Q: An arginine on a loop of the Sphingomonadales chemotaxis protein CheW meets both chains of this antibody Fv. How should I read the comparisons between its variants?

Target: MQDLYLIVEVAGQRAALPACYVESVVEVEDIAPVPCAPPHVFGLFALRSRVLTVIDTIAALGEGRSAAGEKQAVIVTVDGHLYGLLVDNVDDVVAIEAAPAQPRALLSPGWVRFSTGVLEHEGQPLLLIDVPAMIAGPLDLAA

Starting design: VH: QITLKESGPTLVKPTQTLTLTCTFSGFSPLDNLGPRSWIRQPPGKALEWLASIKGETVKTYNPSLKSRLTVTKDTSKNQVVLTMTNMDPVDTATYYCARLDLWTFDYWGQGTLVTVSS VL: DIQMTQSPSSLSTSVGDRVTITCRASQDINNELAWYQQKPGKAPKLLIYDASTLQSGVASRFSGSGSGTDFTFTISSLQPEDVATYFCQQDLSTPYTFGQGTKLEIK

Here is the predicted structure of the unmutated complex.
């Protein structure tokens, strides 16, 4: 399940998504807002006949909010449910055989919560996104 | 342009193992993540989905045939391989490789007829 | 497993006629249904997905409708090149299953 990775850019950071979660990459627009939704939830989007939750990855990381307008989303499946992860850019699909390493540099609090390690590709680091954690969100505080 | 081509033996004896290769080309790197599937059609009968593989690791099988099927993918060779054990004359069919895109089979290979006979 | 039942099993009609083929799912599949055309000796060709959406490059005389368990495929004016077997497929869940097909011929 960690054989291939989709390389993306999120909040100015190069990152990787495990391909096992990825269904497709789509352009999204006219995302319906959800009243009282958690901050990391951007809204709802209809993909063909299926409705999916759109995750504001910038908001999840505590880096602000995604702008209005046309966006790219990586469609993922977690536990049989569809989600759209907003990304700034989609680059390439690569095979990386080395196991993820521990980050050597300070990560922002968001990236500490939502990465599982660091991969290297072509001499550049990629933060490996924890897809289930990103979907669950940043404010899982005890009430 | 996306193409898929099935290759392998056209005649197999009962109890032998069938190995079929699907070679695909003309796809983008993102298309290569998409599932590749094996579907068969016995002469004059309905299509039957056998297996799908997404990436190199996410595999799904038709439960009725799961014990006999193995699907693998070698992305460096642009190949998907189906192995089916313990072949029987009822397994005589045209075997297709197809791309599954957002839950429909939008590209199909031409198919290869496999006859199981002694 | 979700079973797909088509009717009729065969149909013979005249050029220019309206053709209707039905497909029934053994359980509610919402609109997760595709229609394929298969000419003799050829691979299937996708015509319609999501019950009613026409695949790019497919002639407008083909249409689909329905939701839940009952679905209809229509050719508004049959052309000579439409001689083929047509079948439905549910794409809601694995195993993906296909109807047994309707063989369409011209009188």
């Amino acid at each position: 399940m960690q054989d291939l990775y989709l390389i993306v850019e999120v909040a100015g950071q190069r990152a990787a998504l495990p391909a096992c979660y990825v269904e497709s990459v789509v352009e999204v627009e006219d995302i319906a807002p959800v009243p009282c939704a958690p901050p990391h939830v951007f809204g709802l989007f209809a993909l063909r006949s299926r409705v999916l939750t759109v995750i504001d990855t910038i908001a999840a990381l505590g880096e602000g909010r995604s702008a209005a307008g046309e966006k790219q989303a990586v469609i993922v499946t977690v536990d049989g449910h569809l989600y759209g992860l907003l990304v700034d850019n989609v680059d390439d699909v690569v095979a990386i055989e080395a196991a993820p390493a521990q980050p050597r540099a300070l990560l922002s609090p968001g990236w500490v919560r939502f990465s599982t390690g660091v991969l290297e590709h072509e001499g550049q680091p990629l933060l490996l996104i924890d897809v289930p954690a990103m979907i669950a969100g940043p404010l899982d505080l005890a009430a | 342009q996306i193409t898929l081509k099935e290759s392998g033996p056209t005649l197999v004896k009962p109890t032998q193992t069938l190995t079929l290769t699907c070679t695909f080309s003309g796809f983008s790197p993102l298309d290569n993540l998409g599932p590749r599937s094996w579907i068969r059609q016995p002469p004059g009968k309905a299509l039957e989905w056998l297996a799908s593989i997404k990436g190199e690791t996410v595999k799904t099988y038709n439960p009725s045939l799961k014990s006999r099927l193995t699907v693998t993918k070698d992305t460096s060779k642009n190949q998907v391989v189906l192995t089916m054990t313990n072949m029987d004359p009822v397994d005589t069919a045209t075997y297709y490789c197809a791309r599954l895109d957002l839950w429909t089979f939008d590209y199909w290979g031409q198919g290869t007829l496999v006859t199981v006979s002694s | 497993d979700i079973q797909m039942t088509q009717s009729p099993s065969s149909l013979s009609t005249s050029v220019g006629d309206r053709v209707t083929i039905t497909c029934r799912a053994s359980q509610d599949i919402n609109n997760e249904l595709a229609w394929y055309q298969q000419k003799p000796g050829k691979a299937p060709k996708l015509l319609i997905y999501d019950a009613s959406t026409l695949q790019s490059g497919v002639a407008s005389r083909f249409s689909g409708s329905g939701s839940g368990t009952d679905f209809t495929f229509t050719i508004s004016s049959l052309q000579p090149e439409d001689v083929a077997t047509y079948f439905c497929q549910q794409d809601l869940s694995t195993p993906y299953t296909f109807g047994q097909g309707t063989k369409l011929e011209i009188k």

A: Every structure and outcome is a computational prediction, and none comes from an assay. Each round is compared with the baseline, the best design so far. Numbering is sequential along each chain, with VH and VL marking the binder.

Q: Is VH L33N, in CDR-H1, a tighter or a looser binder than the start?

A: Looser, by prediction, so the start remains the baseline. The leucine rests against target L4, A19, V22 and V93, whereas the variant cannot be placed reliably. A polar amide probably suits that hydrophobic patch poorly.

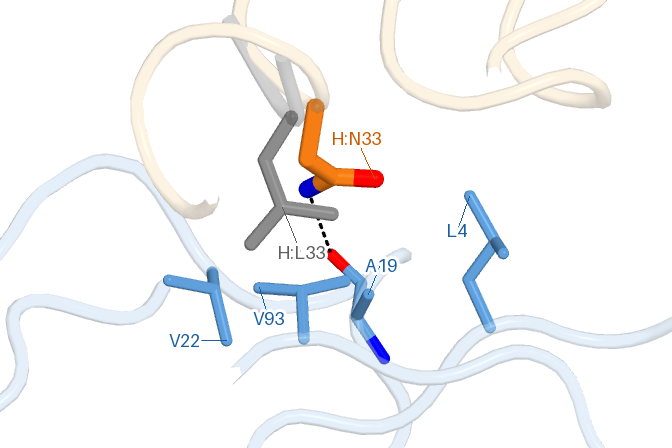
VH L33N beside target L4, A19, V22 and V93, with the old side chain gray, the new orange and the target blue. Throughout, dashed lines are the polar contacts of just the one model drawn; a bond that most other predictions lack is treated as absent in the text.

Q: Does VH E56L, in CDR-H2, lose or gain affinity?

A: It gains predicted affinity and becomes the baseline. The glutamate only grazes target L4; leucine lies against Q2, D3 and L4, and its backbone hydrogen-bonds to D3. Trading a negative charge near that aspartate for nonpolar surface plausibly helps. VH K54 and T75 also gain packing, while VH L30 and L33 lose some.

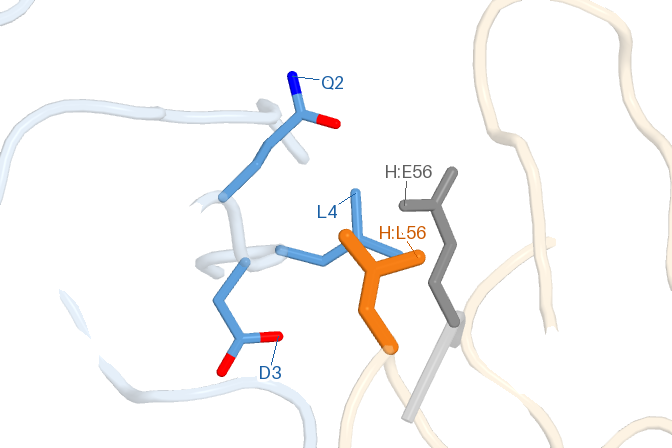
VH E56L with target Q2, D3 and L4.

Q: Would VH L102H with VL N31D compromise the binder's hold?

A: Yes, the modelled hold loosens, and both are dropped. In CDR-H3, histidine keeps the leucine's contacts with target L47 and R48 and turns packing against S24 into a hydrogen bond. VL D31 bonds to target S49 as the asparagine does. These contacts don't explain the loss.

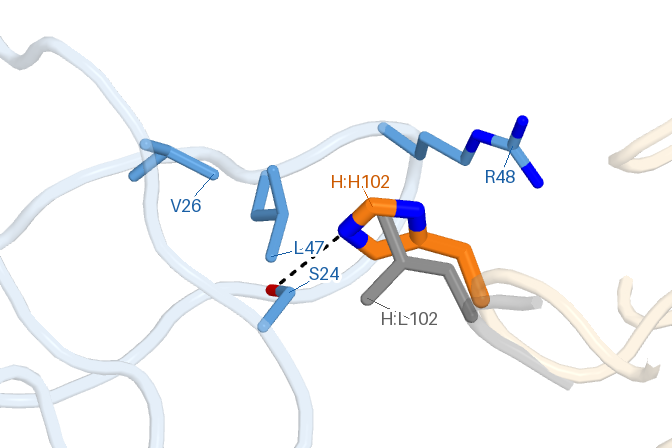
VH L102H with target S24, V26, L47 and R48.

Q: What would you expect VH P29S/G55A to do to binding?

A: Strengthen it, the predictions say, so both carry forward. VH S29 hydrogen-bonds to target D92, which the proline hardly reaches. VH A55 settles against target A19 and C20, where glycine offers little contact, and VH T57 now bonds to target D3. Either swap could be responsible.

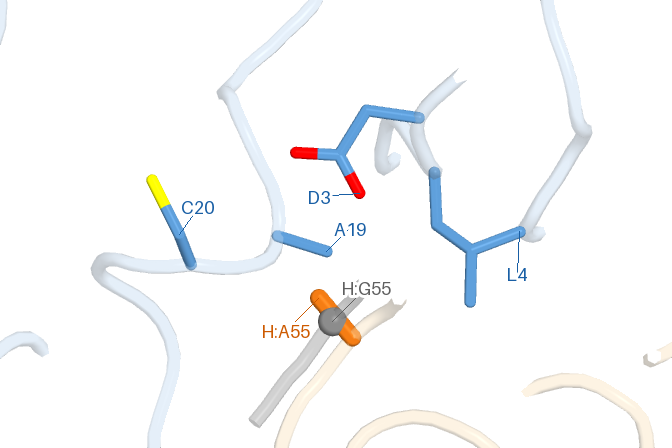
VH G55A with target D3, L4, A19 and C20.

Q: Is VH G34H, in CDR-H1, tighter or looser than the baseline?

A: Tighter as computed, and it is kept. Neither residue touches CheW consistently, but VH L30 gains contact with target D92, and VH L33 with target L6. The effect may be indirect, through the loop's shape.

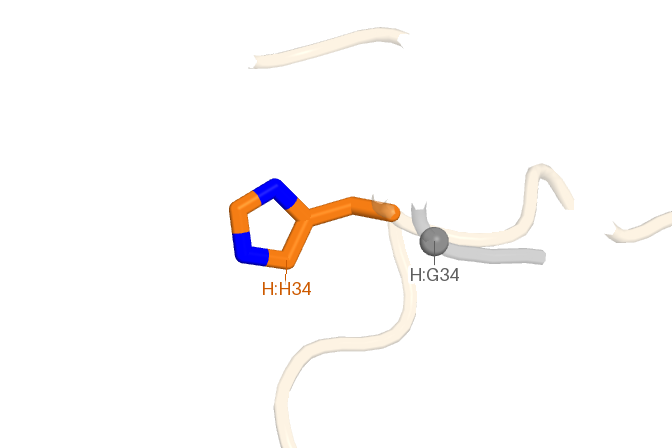
VH G34H, with no target residue close enough to draw.

Q: Does affinity rise or fall with VH N32M/L33Y/K54V plus VL N31G?

A: Predicted affinity falls sharply, so the baseline stands. No dependable bound structure emerges. The swaps replace the leucine against target L6, V22 and V93, the lysine paired with target E23, and the VL asparagine bonded to target S49. Crowding and a lost charge pair are plausible causes, though no swap is isolated.

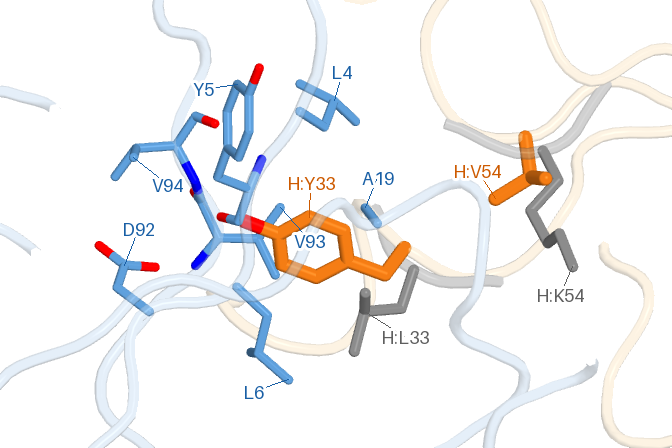
VH L33Y/K54V laid onto the earlier design's pose, near target L4, L6, A19 and V93.

Q: Would VH S29T compromise the hold?

A: Unlikely; the predicted hold stays about the same, and serine remains. Both side chains hydrogen-bond to target D92, so threonine's extra methyl seems to add little.

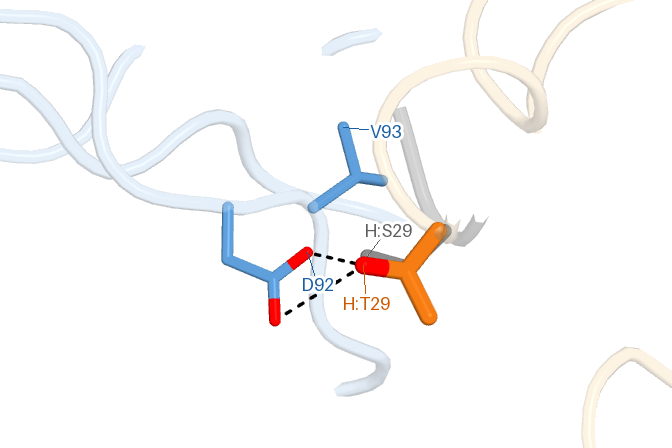
VH S29T with target D92 and V93.

Q: What should VH S29G/L30F/L56I/D101F do to binding strength, if anything?

A: It is expected to weaken it, so none is kept. VH F30 spreads from target D92 onto L6, V90, D91 and V93, while VH F101, like the aspartate, only brushes target R48. But glycine gives up the hydrogen bond to target D92, and isoleucine lacks the backbone bond to D3. Those losses may outweigh the added packing.

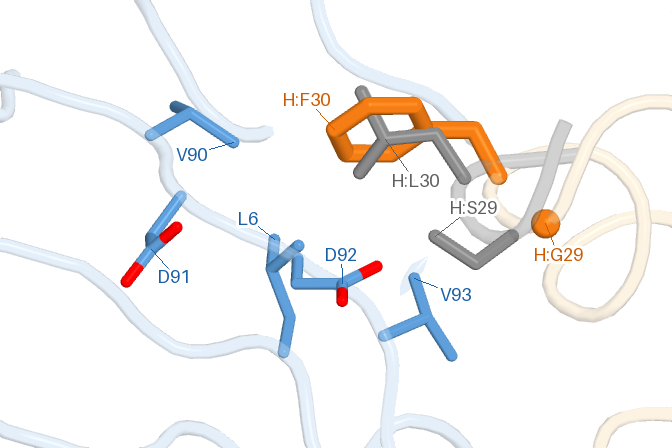
VH S29G/L30F with target L6, V90, D91, D92 and V93.

Q: Does VH T57V make a tighter or a looser binder?

A: A looser one in the model, so threonine stays. Valine is similar in size and still touches target D3, but cannot make threonine's hydrogen bond to it. That points to the hydroxyl as the useful part.

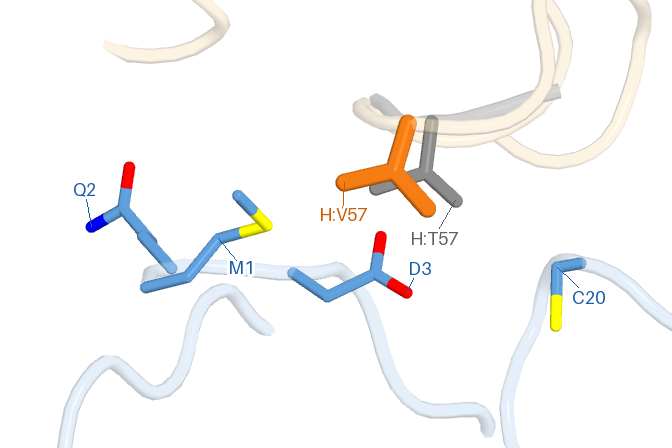
VH T57V with target M1, Q2, D3 and C20.

Q: Does VH L56G lose or gain affinity?

A: It loses a great deal of predicted affinity and is set aside. The leucine's contacts with target Q2, D3 and L4 vanish, and VH T57 lets go of target D3 too. Flexible glycine, with no side chain, probably leaves this stretch of CDR-H2 unanchored.

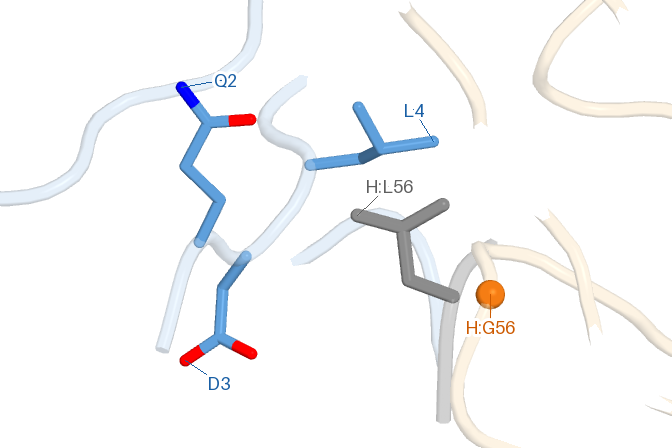
VH L56G with target Q2, D3 and L4.

Q: Is VH K54F likely to compromise the hold?

A: Yes, severely by prediction, so lysine stays. It forms a salt bridge with target E23 and hydrogen-bonds to the C20 backbone. A bulky, uncharged ring can do neither, which may be why the variant finds no convincing placement.

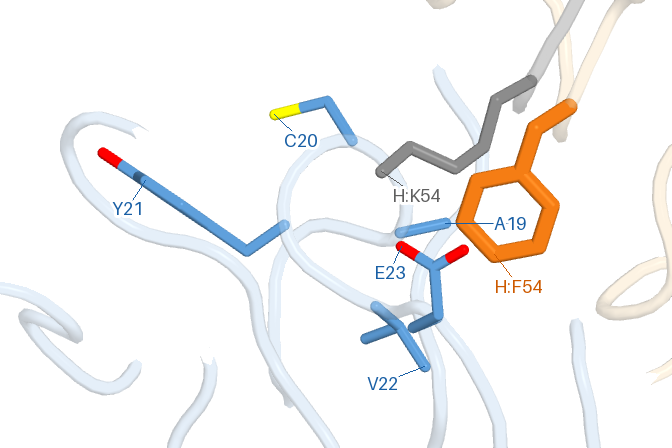
VH K54F with target A19, C20, Y21, V22 and E23.

Q: What would you expect from VL N31Y, in CDR-L1?

A: Essentially no change in computed binding, and asparagine stays. Its hydrogen bond to target S49 gives way to tyrosine packing, while VL D50 picks up hydrogen bonds to that serine. The changes may offset each other.

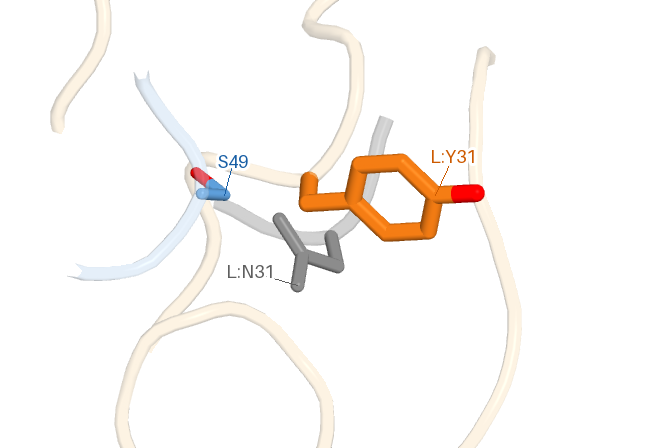
VL N31Y with target S49.

Q: Is VH D101H with VL N30D/E32Q/D50N tighter or looser?

A: Tighter in the predictions, and all four join the baseline. VH H101 hydrogen-bonds to target S24, whereas the aspartate merely skims R48. VL Q32 trades a salt bridge with target R50 and a bond to S49 for hydrogen bonds to R50 and the R48 backbone. VL N50 stays against target R48 and adds a bond to S49, while VL position 30 has no lasting contact either way.

VL D91 now forms a salt bridge with target R50, and VH T104 bonds to target R48. Neutral hydrogen-bonding groups appear to suit this basic loop, but the credit belongs to the whole set.

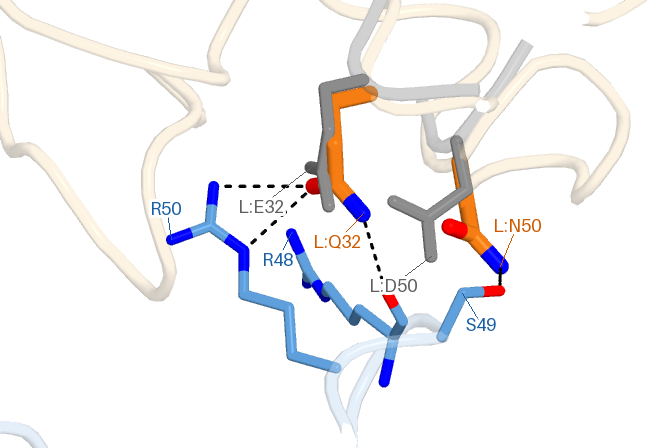
VL E32Q/D50N with target R48, S49 and R50.

Q: Does VH L56Y gain or lose affinity?

A: It loses modelled affinity, so leucine remains. Tyrosine still covers target Q2, D3 and L4, and even hydrogen-bonds to Q2. However, the backbone bond to target D3 disappears, as does the grip of VH T57 on that residue. The larger ring may nudge the loop out of position.

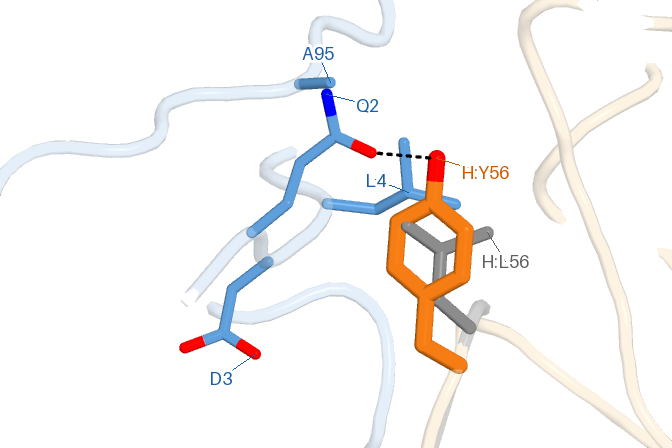
VH L56Y with target Q2, D3, L4 and A95.

Q: Would VH S29H/A55V/W103E with VL Y49V compromise the hold?

A: Yes, the expected hold is far weaker, and the baseline stands. In it, these four positions meet target D92, A19, the R50 and L82 pair, and R48, respectively. The variant has no trustworthy structure to compare. Losing two aromatics that lie against arginines could be costly, as could enlarging two small residues.

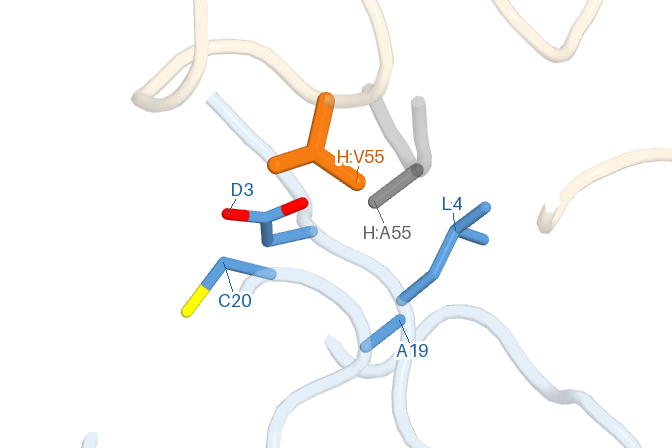
VH A55V with target D3, L4, A19 and C20.

Q: What would VH L30F/L56H do to binding strength?

A: Weaken it, by prediction, so neither is kept. Phenylalanine retains target V90 and exchanges D92 for L6 and V93. Histidine loses the leucine's hold on target Q2, D3 and L4, and VH K54 loses its salt bridge to target E23. The other swaps at VH 56 make histidine a suspect, but phenylalanine is never tested alone.

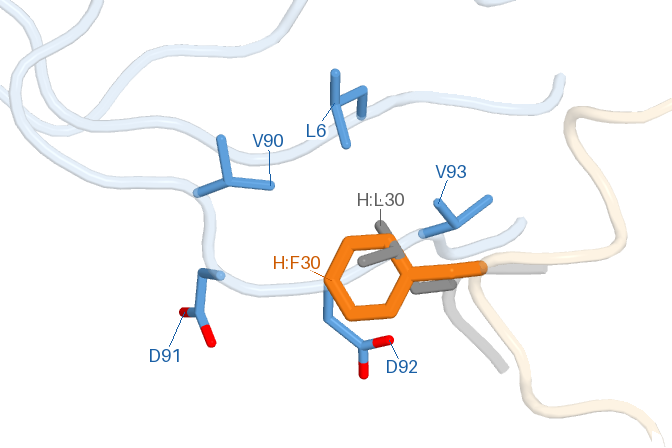
VH L30F with target L6, V90, D91, D92 and V93.

Q: Which design ranks best overall?

A: The one carrying VH P29S/G34H/G55A/E56L/D101H and VL N30D/E32Q/D50N. It is predicted to bind far better than the start, with a confidently modelled interface.

Final design: VH: QITLKESGPTLVKPTQTLTLTCTFSGFSSLDNLHPRSWIRQPPGKALEWLASIKALTVKTYNPSLKSRLTVTKDTSKNQVVLTMTNMDPVDTATYYCARLHLWTFDYWGQGTLVTVSS VL: DIQMTQSPSSLSTSVGDRVTITCRASQDIDNQLAWYQQKPGKAPKLLIYNASTLQSGVASRFSGSGSGTDFTFTISSLQPEDVATYFCQQDLSTPYTFGQGTKLEIK

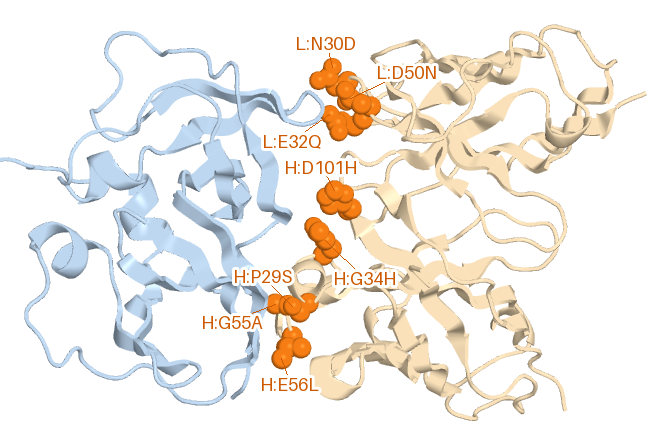
The final complex, with CheW pale blue, the binder pale orange and side chains that differ from the start as orange spheres.

Q: What does this target want from a binder?

A: In CDR-H2, the predictions favor lysine at VH 54 facing target E23, leucine at VH 56 along target Q2 to L4, and threonine's hydroxyl at VH 57 for target D3. In CDR-H1, they favor leucine at VH 33 on the hydrophobic patch, and histidine over glycine at VH 34. Single swaps support each of these.

Less certainly, since the evidence comes mostly from grouped swaps, they favor a small hydroxyl residue at VH 29 for target D92, alanine at VH 55 and histidine at VH 101. Around target R48 to R50, they favor packing from VH L102, VH W103 and VL Y49, amides at VL 32 and 50, and a charge partner in VL D91. VL 31 accepts asparagine or tyrosine.

They disfavor a polar amide at VH 33, a hydrophobic replacement at VH 54, and swaps at VH 56 or 57 that cost hydrogen bonds to target D3, even when the packing survives.